Scientist: The target is an (S)-ureidoglycine aminohydrolase cupin domain-containing protein.

Target sequence: MSETPSDADESPSVRALANPTEIDIDDLDDWGPVPDMIEGESHTAGTVIYKGPDGESESGIWTCTPGYWECTVERDEFCHFLEGSATYTHEDGAVTEIEPGTIATFPAGWTGTCRVHETVRKVYMCR

Starting binder: WLSPEEHEELDQSPELRKEGRERLKRYLEDAKARLRALRAYGGPSELSIERAEDYIARLERKQ

Co-folded model of the target and the binder:
């Protein structure tokens, strides 16, 4: 029985997800294809681990299959990429290459493109 | 974001524009089906429903 409410516990609690690279992509929530495709069709999946008060912050796991798409990052976002490879190109031309182990931060308003070469998986937090 | 040349190529190809409209319609139909399924089963988080609604809104803005 896992329906016990926790509204009586006002102390901060730890939210933890073990082995994020071992979660089968089929067990993640289907978040649909990227709407802003330039080339190909990238499919996304993920799960949200934490959502802050008023929905201001969010963390979770995100996956995205190969494709080339328009990318706008609306909030400051921290990413730790665990699998795959991708190239992010800012509208000013600056390029960030992604490979397993890459930590990247995107400032709010970052606009450009993403080309996913091999299915990426990241742990992220945006605020 | 597409370069001006990439936008021009899309505008000049009726077949590509038709394929793009058909893809968008399919994505929208599939997204609405996923949202209906989420609402029908007790237990999905409010976050899952909210993401599905936001995704549909994004697709509708592109029509």
């Amino acid at each position: 029985m896992s329906e016990t409410p926790s509204d009586a516990d006002e102390s901060p609690s730890v939210r933890a997800l073990a082995n994020p690279t071992e979660i089968d992509i089929d067990d993640l929530d289907d978040w649909g294809p990227v709407p802003d495709m330039i080339e190909g069709e990238s499919h996304t999946a993920g799960t949200v681990i934490y959502k802050g008060p008023d929905g201001e912050s969010e963390s979770g796991i995100w996956t995205c299959t190969p494709g080339y798409w328009e990318c706008t990052v609306e909030r400051d976002e921290f990413c730790h990429f665990l699998e795959g490879s991708a190239t992010y190109t800012h509208e000013d031309g600056a390029v960030t290459e992604i490979e397993p182990g890459t930590i990247a931060t995107f400032p709010a308003g970052w606009t450009g493109t993403c080309r996913v070469h091999e299915t990426v998986r990241k742990v992220y937090m945006c605020r | 974001w597409l370069s001006p040349e990439e936008h021009e190529e899309l505008d000049q190809s009726p077949e590509l524009r038709k394929e793009g409209r058909e893809r968008l319609k399919r994505y929208l139909e599939d997204a609405k089906a996923r949202l209906r399924a989420l609402r029908a089963y007790g237990g999905p988080s409010e976050l899952s429903i909210e993401r599905a609604e936001d995704y549909i809104a994004r697709l509708e803005r592109k029509q």

The structures and binding effects here are computed, and would need confirming by experiment.

The first step is Y55R. The binder's Tyr55, in helix 3, lies against target Gly32, Pro33 and Pro35 and hydrogen-bonds to the Pro33 backbone. Is complex formation favoured or disfavoured?

Colleague: Disfavoured, by prediction, and no reliable pose emerges. Flexible arginine probably cannot replace a flat ring on this proline-rich stretch. The starting binder remains our template, the best design so far.

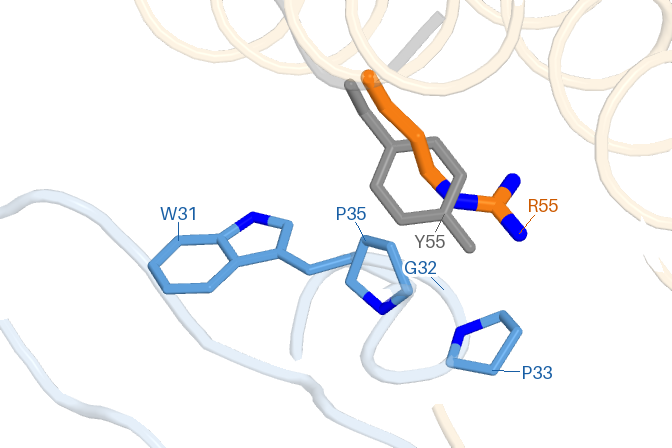
Y55R overlaid on the earlier pose near target Gly32, Pro33 and Pro35, with the old side chain gray, the new orange and the target blue. Throughout, dashed lines are the polar contacts of just the one model drawn; the text counts only contacts that most of the models share.

Scientist: Binder Arg34 in helix 2 touches target Asp30. In helix 3, Leu47 meets target Val48 and Lys51, while Arg51 rests on target Trp31 and pairs with Glu58. Would ordering R34M, L47Q and R51K together give me a better binder?

Colleague: No, a worse one is predicted, with uncertain placement. Weakened packing and charge pairing could both contribute, but no single change can be blamed.

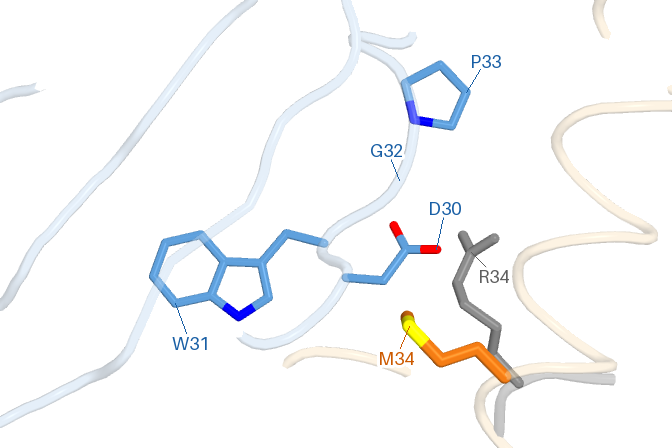
R34M overlaid on the earlier pose near target Asp30 and Trp31.

Scientist: The binder's terminal Trp1 touches target Glu70 and makes a backbone hydrogen bond to it. Say what W1K does to the interaction.

Colleague: Nothing notable; the modelled interaction holds, and the template stays. Lys1 has no lasting contact, and binder Tyr55 loses some packing, but binder Arg58 gains a salt bridge to target Asp36, which may compensate.

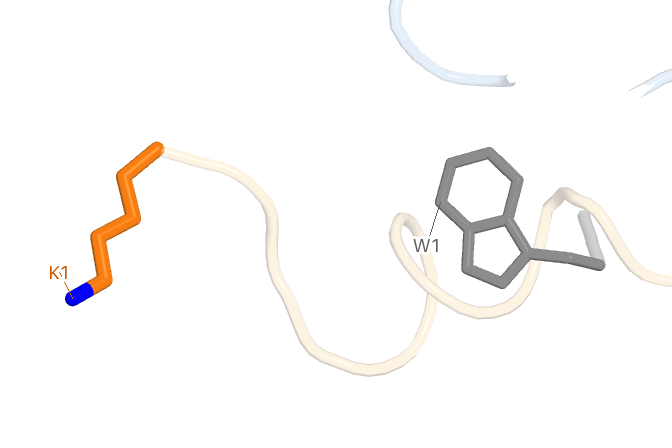
W1K with the old binder overlaid on the new pose and no target residue near enough to draw.

Scientist: Next, W1Q replaces that same tryptophan, alongside H7R in helix 1 and G20R in helix 2, where neither old residue has a steady contact. Is complex formation favoured?

Colleague: Favoured, in the predictions, and this becomes the template. The pose shifts: Gln1 has no stable partner, Arg7 grazes target Ile38, and Arg20 forms a salt bridge with target Asp36. Positive charge plausibly suits this acidic surface, though the changes cannot be credited separately.

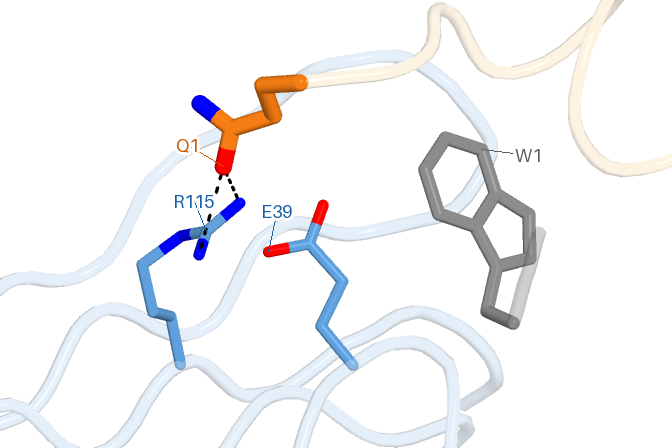
W1Q near target Glu39 and Arg115, with the old binder overlaid on the new pose.

Scientist: Binder Tyr55 now lies on target Gly32 and Pro35, still bonded to the Pro33 backbone. Would Y55F give me a better binder?

Colleague: No, it is predicted to be far worse, with no dependable pose. Phenylalanine lacks only the hydroxyl, which suggests that the hydrogen bond matters greatly.

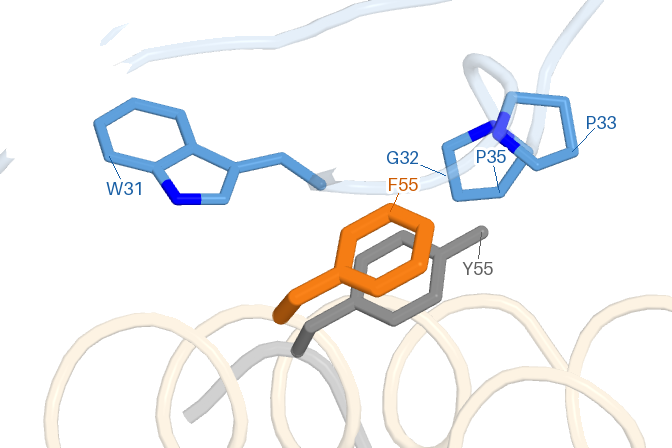
Y55F overlaid on the earlier pose near target Gly32, Pro33 and Pro35.

Scientist: Say what Y55W, at that same tyrosine, does to the interaction.

Colleague: It greatly loosens the computed interaction. Tryptophan still reaches target Pro35, but loses the Gly32 contact and the backbone bond. A larger ring apparently cannot make up for them.

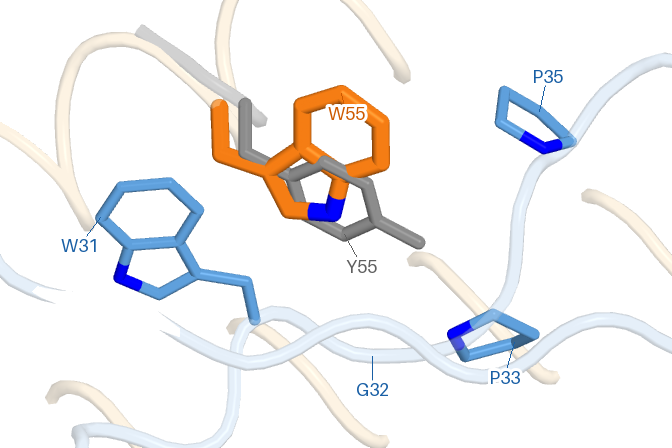
Y55W beside target Gly32, Pro33 and Pro35.

Scientist: Binder Arg7 brushes target Ile38. In helix 3, Arg51 rests on target Trp31 and Asp54 pairs with target Lys51. Do R7M, R51F and D54Y together favour complex formation?

Colleague: It is predicted to be strongly disfavoured, and no pose is trustworthy. Losing the salt bridge and crowding helix 3 with rings might hurt, but the effects cannot be separated.

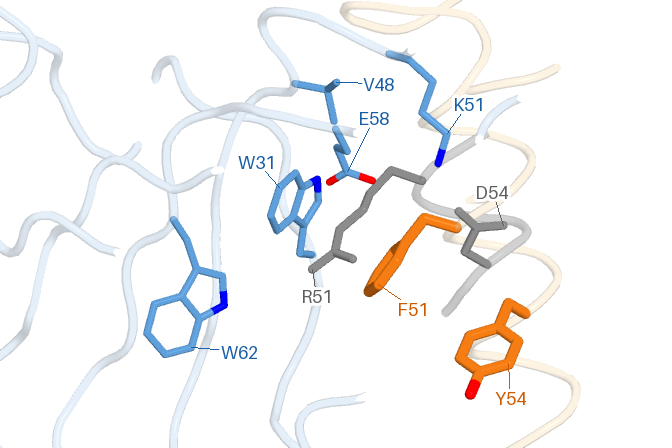
R51F and D54Y near target Trp31, Lys51 and Glu58.

Scientist: Binder Gln1 has no steady partner. Tyr27 in helix 2 touches target Pro33, Pro35 and Glu41, hydrogen-bonding to the last, and Leu59 in helix 3 meets target Pro35. Would ordering Q1H, Y27M and L59F improve my binder?

Colleague: No, expect a far worse binder, without a settled pose. Disturbed packing around target Pro35 is a possible cause.

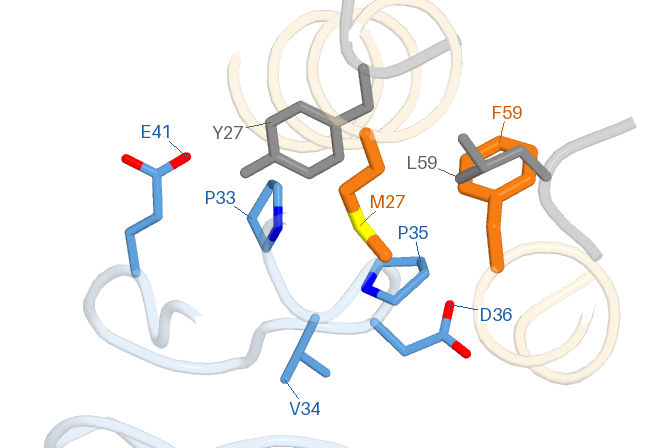
Y27M and L59F overlaid on the earlier pose near target Pro33, Pro35 and Glu41.

Scientist: Binder Lys62, at the end of helix 3, touches target Pro35 and forms a salt bridge with Asp36. Say what K62Q does.

Colleague: It loosens the predicted interaction. Glutamine only skims those residues, and binder Pro44 loses contact with target Asp29. The missing positive charge is the likely cause.

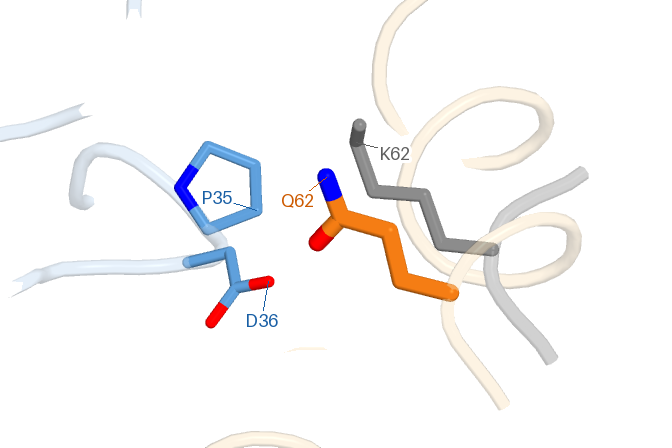
K62Q beside target Pro35 and Asp36.

Scientist: Back to binder Tyr55, on target Gly32, Pro35 and the Pro33 backbone. Is complex formation favoured or disfavoured by Y55M?

Colleague: Strongly disfavoured, as computed, with no reliable placement. Methionine has neither ring nor hydroxyl, so hydrophobicity alone seems insufficient.

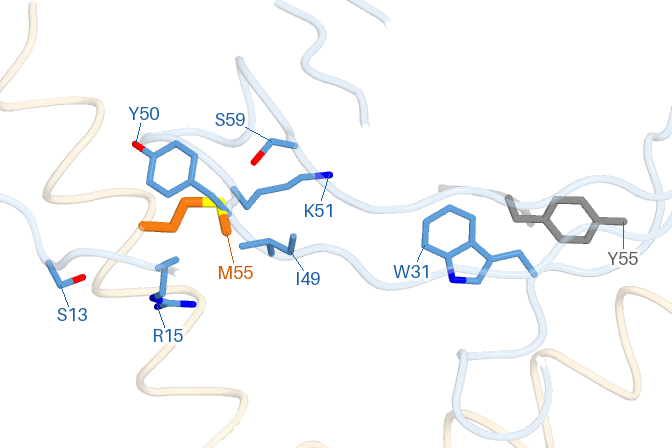
Y55M overlaid on the earlier pose, with target residues including Trp31, Tyr50 and Lys51.

Scientist: Would Y27M alone, replacing the binder tyrosine on target Pro33, Pro35 and Glu41, give me a better binder?

Colleague: No, a far worse one is predicted, and its pose is unresolved. This change is harmful even without its earlier companions, probably because both the ring packing and the hydrogen bond go.

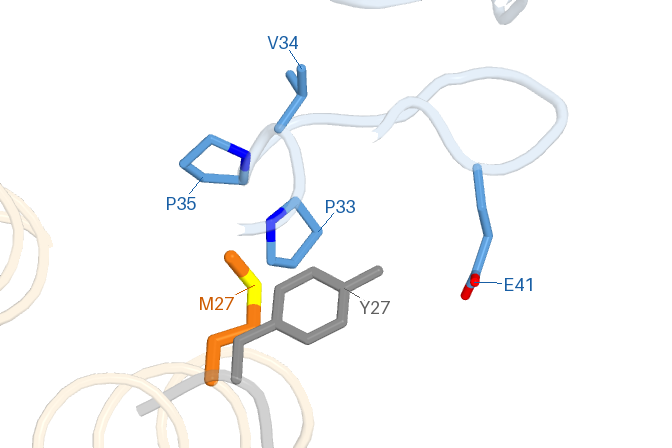
Y27M near target Pro33, Pro35 and Glu41.

Scientist: Binder Asp11 in helix 1 sits close to target Glu70, another negative charge. Say what D11L does to the interaction.

Colleague: It tightens the modelled interaction and joins the template. Leu11 only brushes Glu70, but binder Arg20 gains a salt bridge to that glutamate, and binder Arg23 hydrogen-bonds to the target's Met37 backbone. Relief of repulsion probably matters more than new packing.

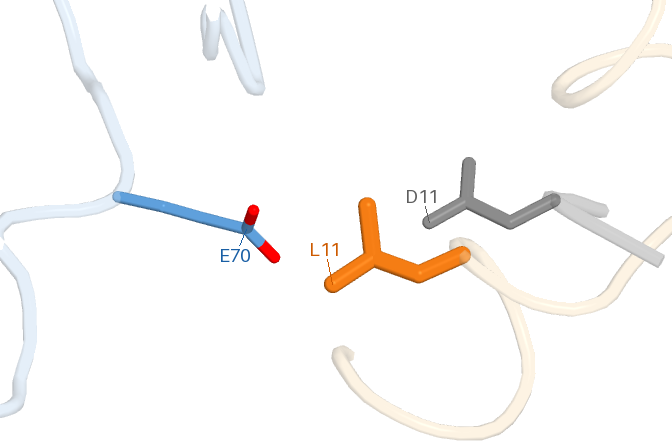
D11L beside target Glu70.

Scientist: Binder Leu16 in helix 2 makes no lasting target contact. Is complex formation favoured by L16F?

Colleague: Strongly favoured, by prediction, so the template takes it. Phe16 settles against target Ile38, although binder Arg20 loses its bridge to target Glu70. The larger side chain seems to reach a hydrophobic patch that leucine misses.

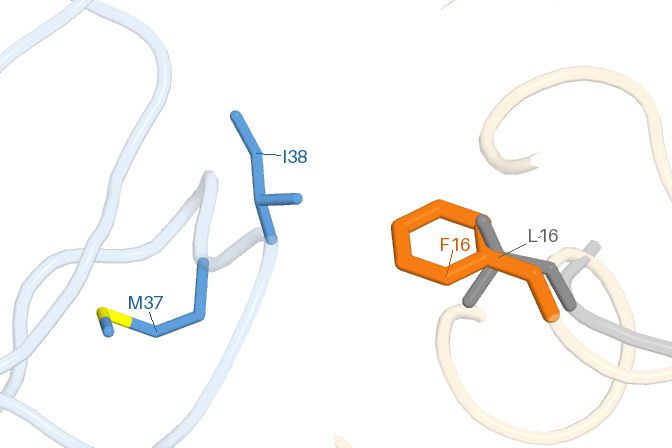
L16F beside target Met37 and Ile38.

Scientist: Binder Arg23 bonds to the target's Met37 backbone, binder Tyr27 holds target Pro33, Pro35 and Glu41, and Pro44 in a binder loop touches target Asp29. Would ordering R23L, Y27V and P44R give me a better binder?

Colleague: No, expect a far worse one, with no clear pose. Leucine and valine cannot make the old side-chain hydrogen bonds, which may contribute, but each change's share is unknown.

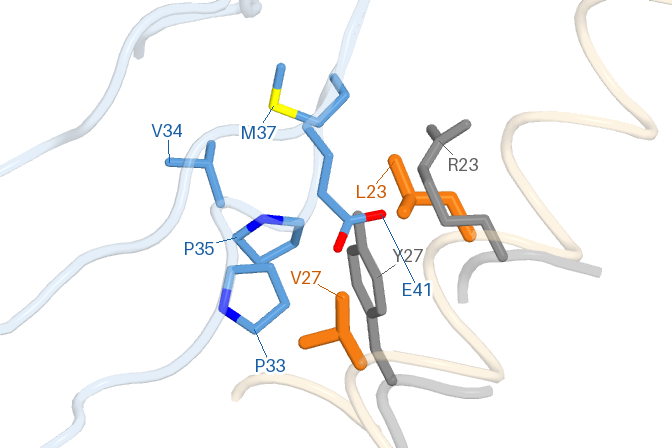
Y27V and R23L overlaid on the earlier pose near target Pro35, Met37 and Glu41.

Scientist: Say what Y27N alone does, replacing that same tyrosine.

Colleague: It loosens the computed interaction. Asn27 keeps only target Pro33, and binder Arg34 loses a hydrogen bond to the target's Asp30 backbone. Asparagine is polar, but probably too short to reach target Glu41 or cover Pro35.

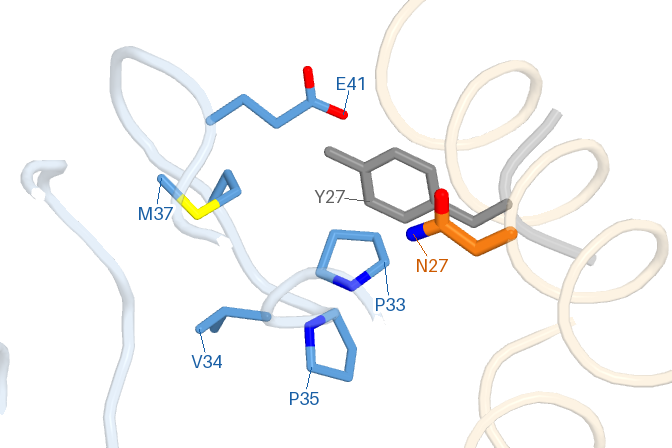
Y27N near target Pro33, Pro35 and Glu41.

Scientist: Binder Leu10 in helix 1 grazes target Ile38, binder Phe16 rests on it, and binder Leu11 now lies against target Glu70. Do L10I, L11N and F16I together favour complex formation?

Colleague: It is strongly disfavoured in the predictions. Asn11 hydrogen-bonds to target Glu70 and binder Pro4 meets target Glu91, but neither new isoleucine keeps a contact, and binder Arg23 and Arg34 lose their bonds to the target backbone. Uncovering Ile38 is a plausible cause, though this step does not isolate it.

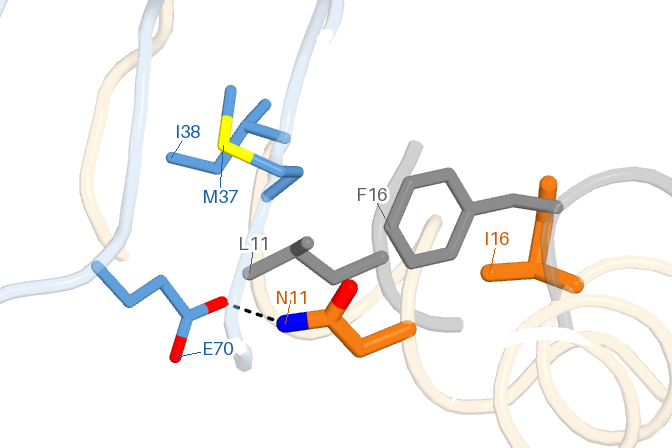
L11N and F16I near target Met37, Ile38 and Glu70.

Scientist: Which design is best overall?

Colleague: The template carrying W1Q, H7R, G20R, D11L and L16F. It is predicted to bind far better than the start, with a confidently modelled interface.

Its sequence: QLSPEEREELLQSPEFRKERRERLKRYLEDAKARLRALRAYGGPSELSIERAEDYIARLERKQ

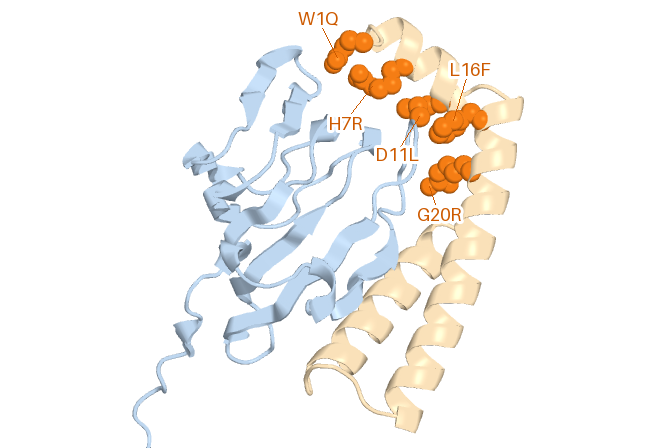
The whole final complex, with the target pale blue, the binder pale orange and side chains that differ from the start as orange spheres.

Scientist: What does this target want from a binder?

Colleague: The predictions favour tyrosines at binder positions 27 and 55. Their rings cover the target's stretch from Gly32 to Pro35, while they hydrogen-bond to its Glu41 and Pro33 backbone, respectively. Every replacement tried fares worse, even another aromatic at 55. Phenylalanine is favoured at binder position 16, against target Ile38, and leucine at 11, beside target Glu70.

Around these, the modelled interface meets target acids with positive charge: binder Lys62 and Arg20 pair with target Asp36, binder Arg34 with target Asp29, and binder Arg51 with target Glu58. Only Lys62 is tested alone, so the arginines are less certain. The predictions argue against trading away either tyrosine, neutralising Lys62, leaving target Ile38 uncovered or placing an acid next to target Glu70.